Nanobody Replacements Against an HPt Domain-Containing Protein

A methionine on a helix, with aliphatic residues on one side and glutamates on the other, marks this binding site on an HPt domain-containing protein from Planctomycetota. Every structure and binding effect described here is computed, not measured.

Target sequence: MNAKSDMSKLSSEQRQRFASAIERVGDDEDILIVLAEMASEDAPVLMKKLEGEISNGFFDAAAQTAHALKGLLSTFETGEPVEGLQSLIDSARQGDEKETTQLFNSLKPELLNLVDLVSQLP

Starting nanobody: DVQLVESGGGLVQPGGSLRLSCAASGRTDSIFLEGWFRQAPGKEREFIGAINVASGRTYYALSEYGRFTISRDNSKNTLYLQMNSLRPEDTAVYYCAAASWLFGDDADFEIYWGQGTLVTVSS

The predicted pose of the binder on its target:
Amino acid sequence: MNAKSDMSKLSSEQRQRFASAIERVGDDEDILIVLAEMASEDAPVLMKKLEGEISNGFFDAAAQTAHALKGLLSTFETGEPVEGLQSLIDSARQGDEKETTQLFNSLKPELLNLVDLVSQLP
Amino acid sequence: DVQLVESGGGLVQPGGSLRLSCAASGRTDSIFLEGWFRQAPGKEREFIGAINVASGRTYYALSEYGRFTISRDNSKNTLYLQMNSLRPEDTAVYYCAAASWLFGDDADFEIYWGQGTLVTVSS
């Protein structure tokens, strides 16, 4: 076991889960914690907005909201479910109601789980 | 892409005040978070605080109990650090940093850093 950051504010499990994000902020956990607080505040609002836009058929707006959500969460995860938001963005830009709705419904539980993990950072 | 230039550092007596500026240029419309850091000689870089560009909400390191205030003039793309009741322990190079979205394909961000401005608090 490597005790690389004995002074870390994050648990060992959190440091492993978010190792790539920590590297992107230059190993500055304070920056990561601030970004996590922002994401915890903003991501639920963006998800609710996105859901409403899809339900009301506002697919150009949905693409913009999904893009913002992807950007916000990509701090913490570059793979799934965040990468799946790109498929949602593309589908919404094409105006594909059925595919966009199906993609959102499949991504939503995983996105909520990611947001929960991010919100647990100190 | 984004360039940050700090200014306003200098020599100040204990108990004094100083206001630092950080002017951003380039692709500034994608900046979503800005902050201040400092590094005293021989010490690790220390986080001071940050501001959410869109909301104006500020975040401060727990060790900063109201002596320092962060603000931003969005029309000038300029971040400020107001430092009051300065102490010799505040002597450091002060850096601004900005998190900016990368457009298009990856929905990722980068952190840009300024070159720093020296603050010396001494009698």

Numbering is sequential along each chain. Initially, the binder's CDR1 and CDR2 loops cover the target's Met38 and its neighbours, framework aromatics lie against target Asp30, Ile31 and Val34, and CDR3 reaches the helix bearing target Lys70 to Thr75. Each round makes replacements in the running best, beginning with this nanobody.

Q: What does Ala107Phe in CDR3 do?

A: It is expected to enhance affinity and is kept. Alanine touches target Lys70 and makes a backbone hydrogen bond to target Ser74, whereas phenylalanine rests against Ser74. Burying a larger surface plausibly outweighs the lost bond.

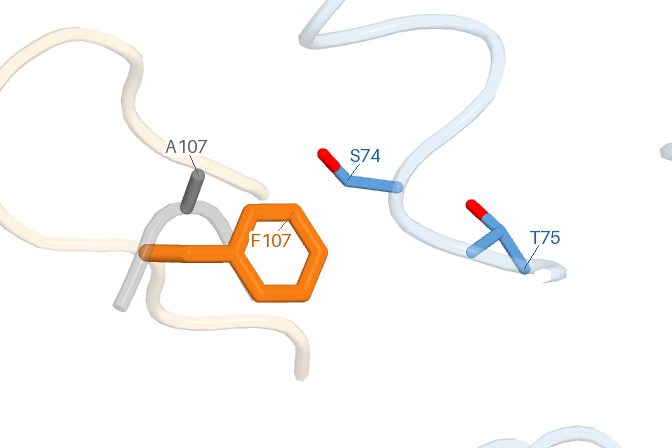
Ala107Phe, with the old binder laid onto the new pose, shows the old side chain in gray, the new in orange, and target Ser74 and Thr75 in blue. Only one of the repeated predictions is pictured each time, with dashes for its possible hydrogen bonds; the text counts only contacts that most of the models share.

Q: How does Arg57Lys + Asp108Arg + Phe109Leu, spanning CDR2 and CDR3, fare?

A: Predicted affinity is enhanced, making this the running best. Lys57 retains arginine's salt bridge to target Glu41 but not to Glu37. Position 108, initially paired with target Arg24, has no lasting contact just before or after this round. Leu109 keeps target Thr75 but gives up Arg24, Val25 and Leu35, and binder Phe103 leaves target His67. These losses do not explain the gain.

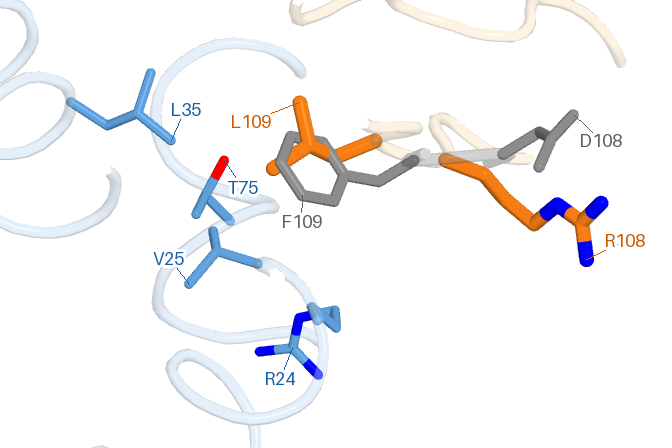
Phe109Leu + Asp108Arg is shown with target Arg24, Val25, Leu35 and Thr75.

Q: What follows from Ser100Ala + Leu109Phe in CDR3?

A: The pair is expected to enhance affinity and carries forward. Position 100 stays clear of the target, while the restored Phe109 reaches target Val25 and Leu35 as well as Thr75. Covering this hydrophobic patch may outweigh the packing lost by binder Phe32 and Trp101, although neither replacement is tested alone.

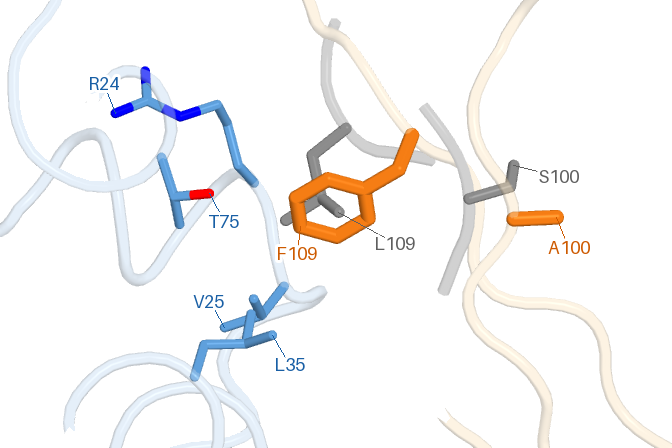
Leu109Phe + Ser100Ala appears with target Arg24, Val25, Leu35 and Thr75.

Q: What does Ala50Ile in CDR2 do?

A: Expected affinity is greatly reduced, so alanine stays. It only grazes target Val34, and the isoleucine variant cannot be placed reliably. There may be too little room for a branched side chain.

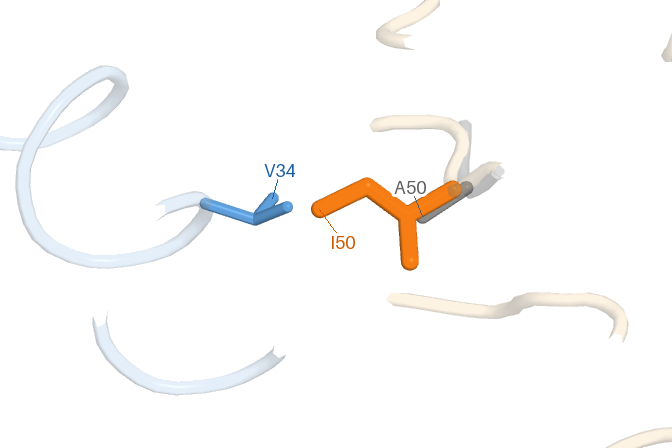
Ala50Ile is laid onto the earlier pose beside target Val34.

Q: And Tyr59Leu, also in CDR2?

A: It is expected to reduce affinity sharply and is dropped. Tyrosine lies across target Val34, Glu37 and Met38 and hydrogen-bonds to Glu41. Leucine touches only target Val34 and Met7, while binder Asn52 picks up target Met38. A ring with a polar tip seems suited to this boundary between greasy and acidic surfaces.

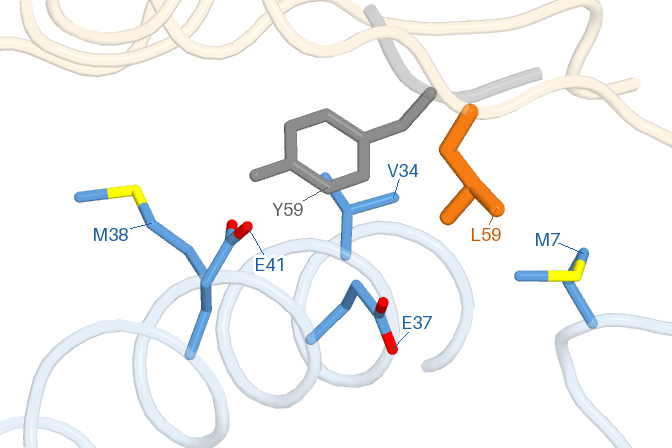
Tyr59Leu is shown with target Met7, Val34, Glu37, Met38 and Glu41.

Q: How does Ala54Gly + Ala100Ser + Phe107Ala compare?

A: A large reduction in affinity is predicted, and the running best stands. Positions 54 and 100 make no lasting contact. Phe107 by now covers target His67, Lys70 and Gly71, whereas alanine reaches only His67. The binder shifts, and its Tyr59, Phe109 and Ile111 lose contacts, suggesting that the ring helps seat it.

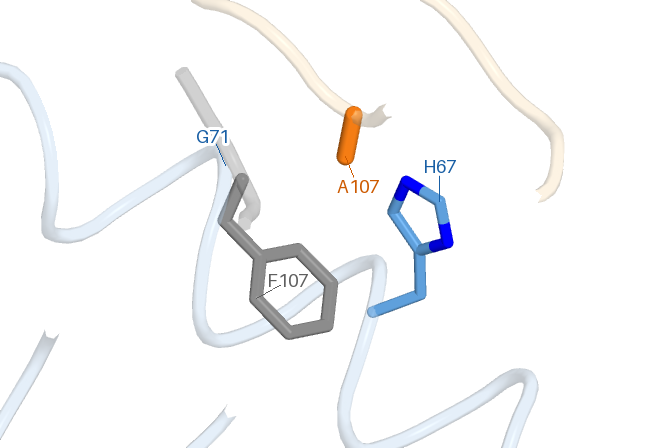
Phe107Ala appears near target His67 and Gly71, with the old binder laid onto the new pose.

Q: What about Leu33Trp + Phe107Gly, in CDR1 and CDR3?

A: This pair is expected to reduce affinity greatly and is set aside. Tryptophan meets target Val34, Leu35 and Met38 just as leucine does, but glycine trades the ring's packing for glancing contact with target Ser74 and Thr78. Binder Phe32 and Phe47 lose contacts and Tyr59 changes partners. Either replacement could be responsible.

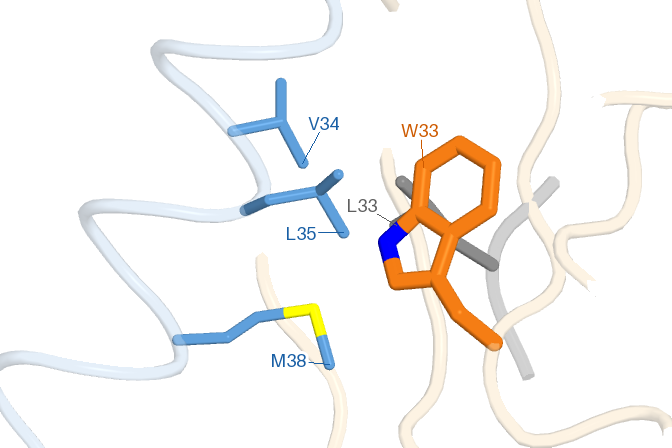
Leu33Trp is shown with target Val34, Leu35 and Met38.

Q: What comes of Asn52Ser + Tyr59Met + Phe109Thr?

A: Modelled affinity is heavily reduced, so none is kept. No dependable pose emerges. Asn52 merely brushes target Met38, so removing the well-packed rings at 59 and 109 is the likelier cause.

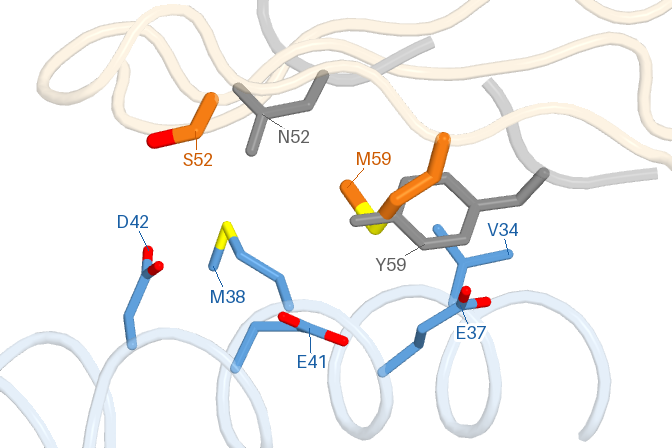
Tyr59Met + Asn52Ser appears with target Val34, Glu37, Met38, Glu41 and Asp42.

Q: What does Phe103Pro in CDR3 do?

A: Proline is expected to enhance affinity and joins the running best. Neither residue holds a contact with the target, but binder Asp105 now packs against target His67. Proline restricts the backbone and may steady a useful loop shape.

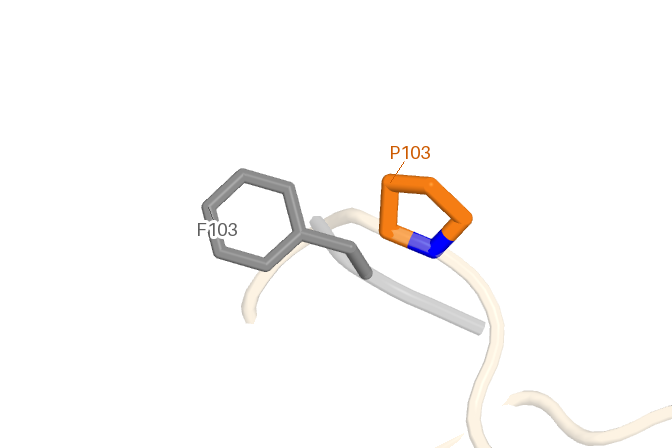
Phe103Pro is shown with no target residue near enough to draw.

Q: How does Phe32Leu + Tyr59Val + Phe109Tyr, across all the CDRs, fare?

A: It is discarded, with expected affinity far reduced. Beforehand, Phe32 sits on target Leu35, Tyr59 around target Met38, and Phe109 on target Val25 and Thr75. The variant has no trustworthy placement, so lost packing and a poorly accommodated hydroxyl at 109 remain guesses.

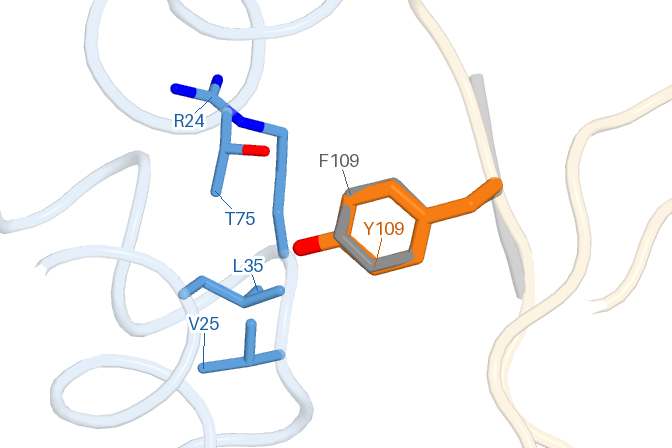
Phe109Tyr is laid onto the earlier pose beside target Arg24, Val25, Leu35 and Thr75.

Q: What happens with Phe107Leu alone?

A: It is expected to reduce affinity, so phenylalanine remains. Leucine also contacts target His67, Lys70 and Gly71 and adds a backbone hydrogen bond to Ser74, though binder Asp105 loses its packing on target His67. A flat ring probably fits better over the glycine, where the helix surface lacks a side chain.

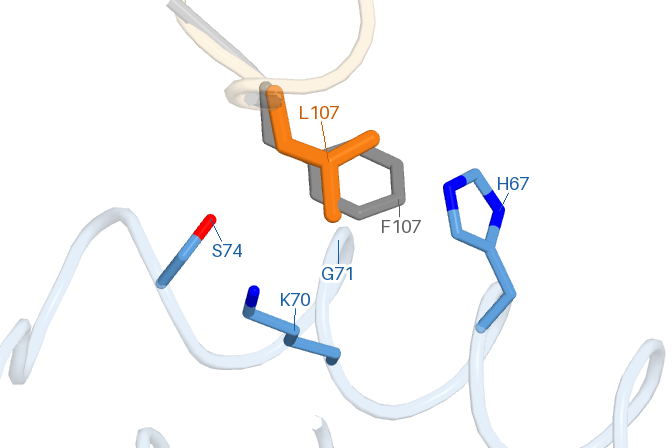
Phe107Leu appears with target His67, Lys70, Gly71 and Ser74.

Q: What is the effect of Lys57Arg + Phe107His + Phe109Asn?

A: Predicted affinity is steeply reduced, leaving the running best unchanged. The variant finds no convincing pose. Arginine preserves the charge with which Lys57 now pairs with target Glu37 and Glu41, so suspicion falls on the polar substitutes for the phenylalanines.

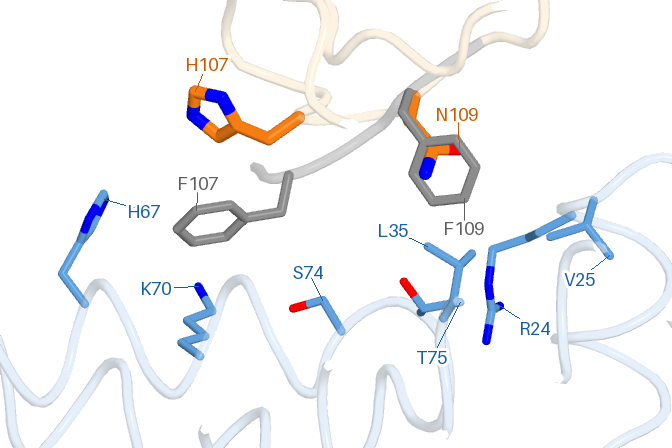
Phe107His + Phe109Asn is laid onto the earlier pose near target Val25, Leu35, His67, Lys70 and Thr75.

Q: How about Ala50Val + Asp105Ile?

A: Together they are expected to reduce affinity greatly, and neither is retained. Valine presses on target Val34 more than alanine does, while isoleucine forfeits aspartate's hydrogen bond and packing with target His67. The salt bridge from binder Arg45 to target Asp28 also disappears. Extra bulk at 50 may nudge the binder out of place.

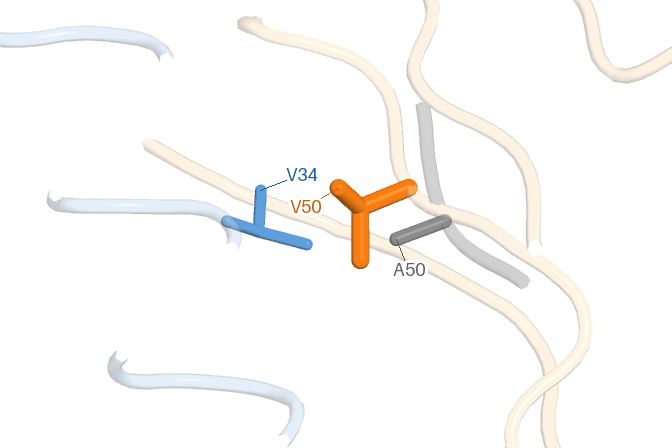
Ala50Val is shown beside target Val34.

Q: What does Asp105Pro do by itself?

A: Expected affinity is essentially unchanged, and the running best keeps aspartate. Proline gives up target His67 and only skims Lys70, while binder Asn52 gains packing on target Met38. The hydrogen bond thus looks dispensable, which tentatively implicates valine in the previous round.

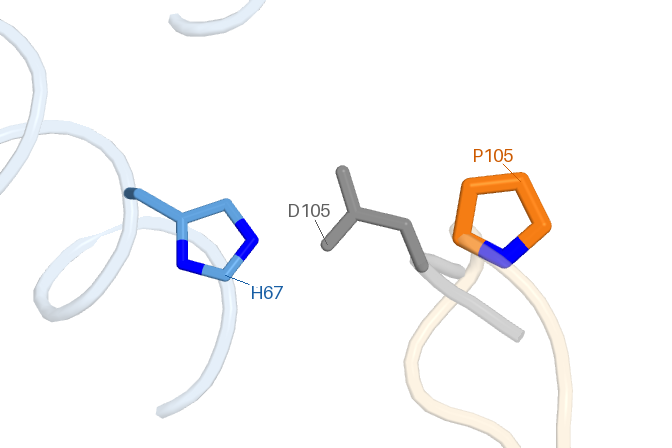
Asp105Pro is shown beside target His67.

Q: What results from Lys57Thr + Phe107Ala?

A: A large predicted reduction in affinity rules the pair out. Short, neutral threonine loses the salt bridges to target Glu37 and Glu41, and alanine scarcely reaches target Lys70, Gly71 and Ser74. Binder Phe37 and Asp105 lose contacts too. Both charge pairing and packing may contribute.

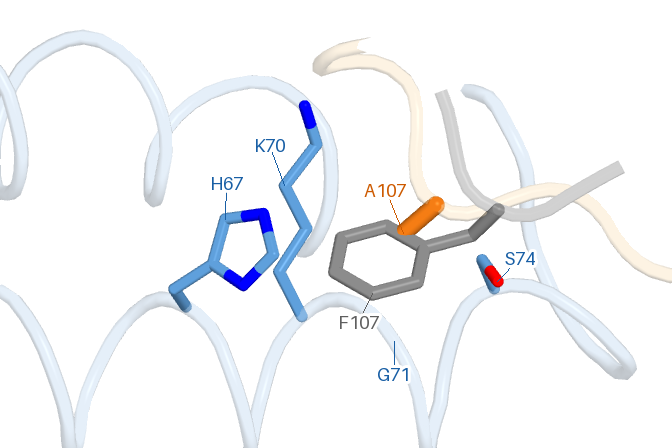
Phe107Ala appears with target His67, Lys70, Gly71 and Ser74.

Q: How does Tyr59Leu + Trp101Gln + Phe107Ser perform?

A: It is expected to reduce affinity severely and is not adopted. Its placement is uncertain. Trp101 has only marginal contact with target Gly71, whereas Tyr59Leu is costly even alone and serine is probably too small to stand in for Phe107.

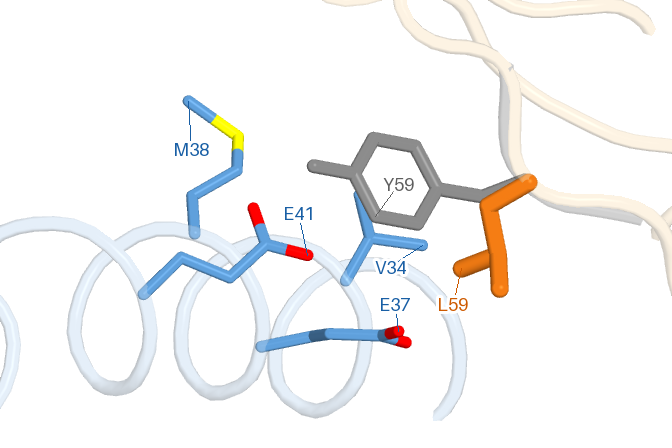
Tyr59Leu is laid onto the earlier pose beside target Val34, Glu37, Met38 and Glu41.

Q: What does Lys57Asn + Tyr59Asn + Phe107Ser do?

A: Computed affinity is much reduced, and the running best holds. No reliable complex forms in the prediction. Small neutral residues presumably supply neither the charge facing the target's glutamates nor the rings covering its Met38 and Gly71.

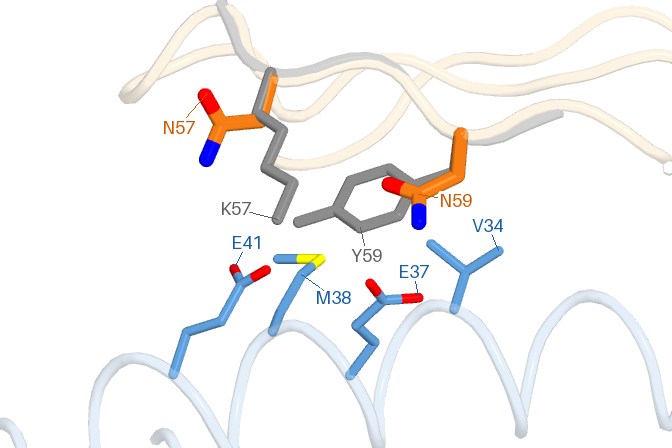
Tyr59Asn + Lys57Asn is laid onto the earlier pose beside target Val34, Glu37, Met38 and Glu41.

The best design overall differs from the start by Arg57Lys + Ser100Ala + Phe103Pro + Ala107Phe + Asp108Arg, a combination expected to enhance affinity greatly.

Final sequence: DVQLVESGGGLVQPGGSLRLSCAASGRTDSIFLEGWFRQAPGKEREFIGAINVASGKTYYALSEYGRFTISRDNSKNTLYLQMNSLRPEDTAVYYCAAAAWLPGDDFRFEIYWGQGTLVTVSS

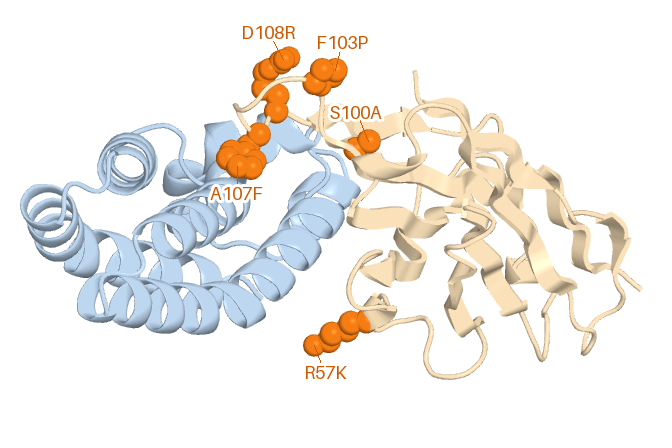
The final complex shows the target in pale blue, the binder in pale orange, and side chains differing from the start as orange spheres.

Against this target, the predictions favor a binder anchored by aromatic rings: Tyr59 across target Val34, Met38 and Glu41, Phe107 over target His67, Lys70 and Gly71, and Phe109 against target Val25 and Thr75. Hydrophobic binder residues at 32, 33, 37, 47 and 111 support them, while positive side chains at 57 and 45 meet the target's glutamates and Asp28, respectively. The predictions also favor a small alanine at 50 and proline at 103, and tolerate proline at 105. They disfavor branched bulk at 50 and, in general, smaller or more polar substitutes for the anchoring rings, though much of that evidence comes from combined replacements.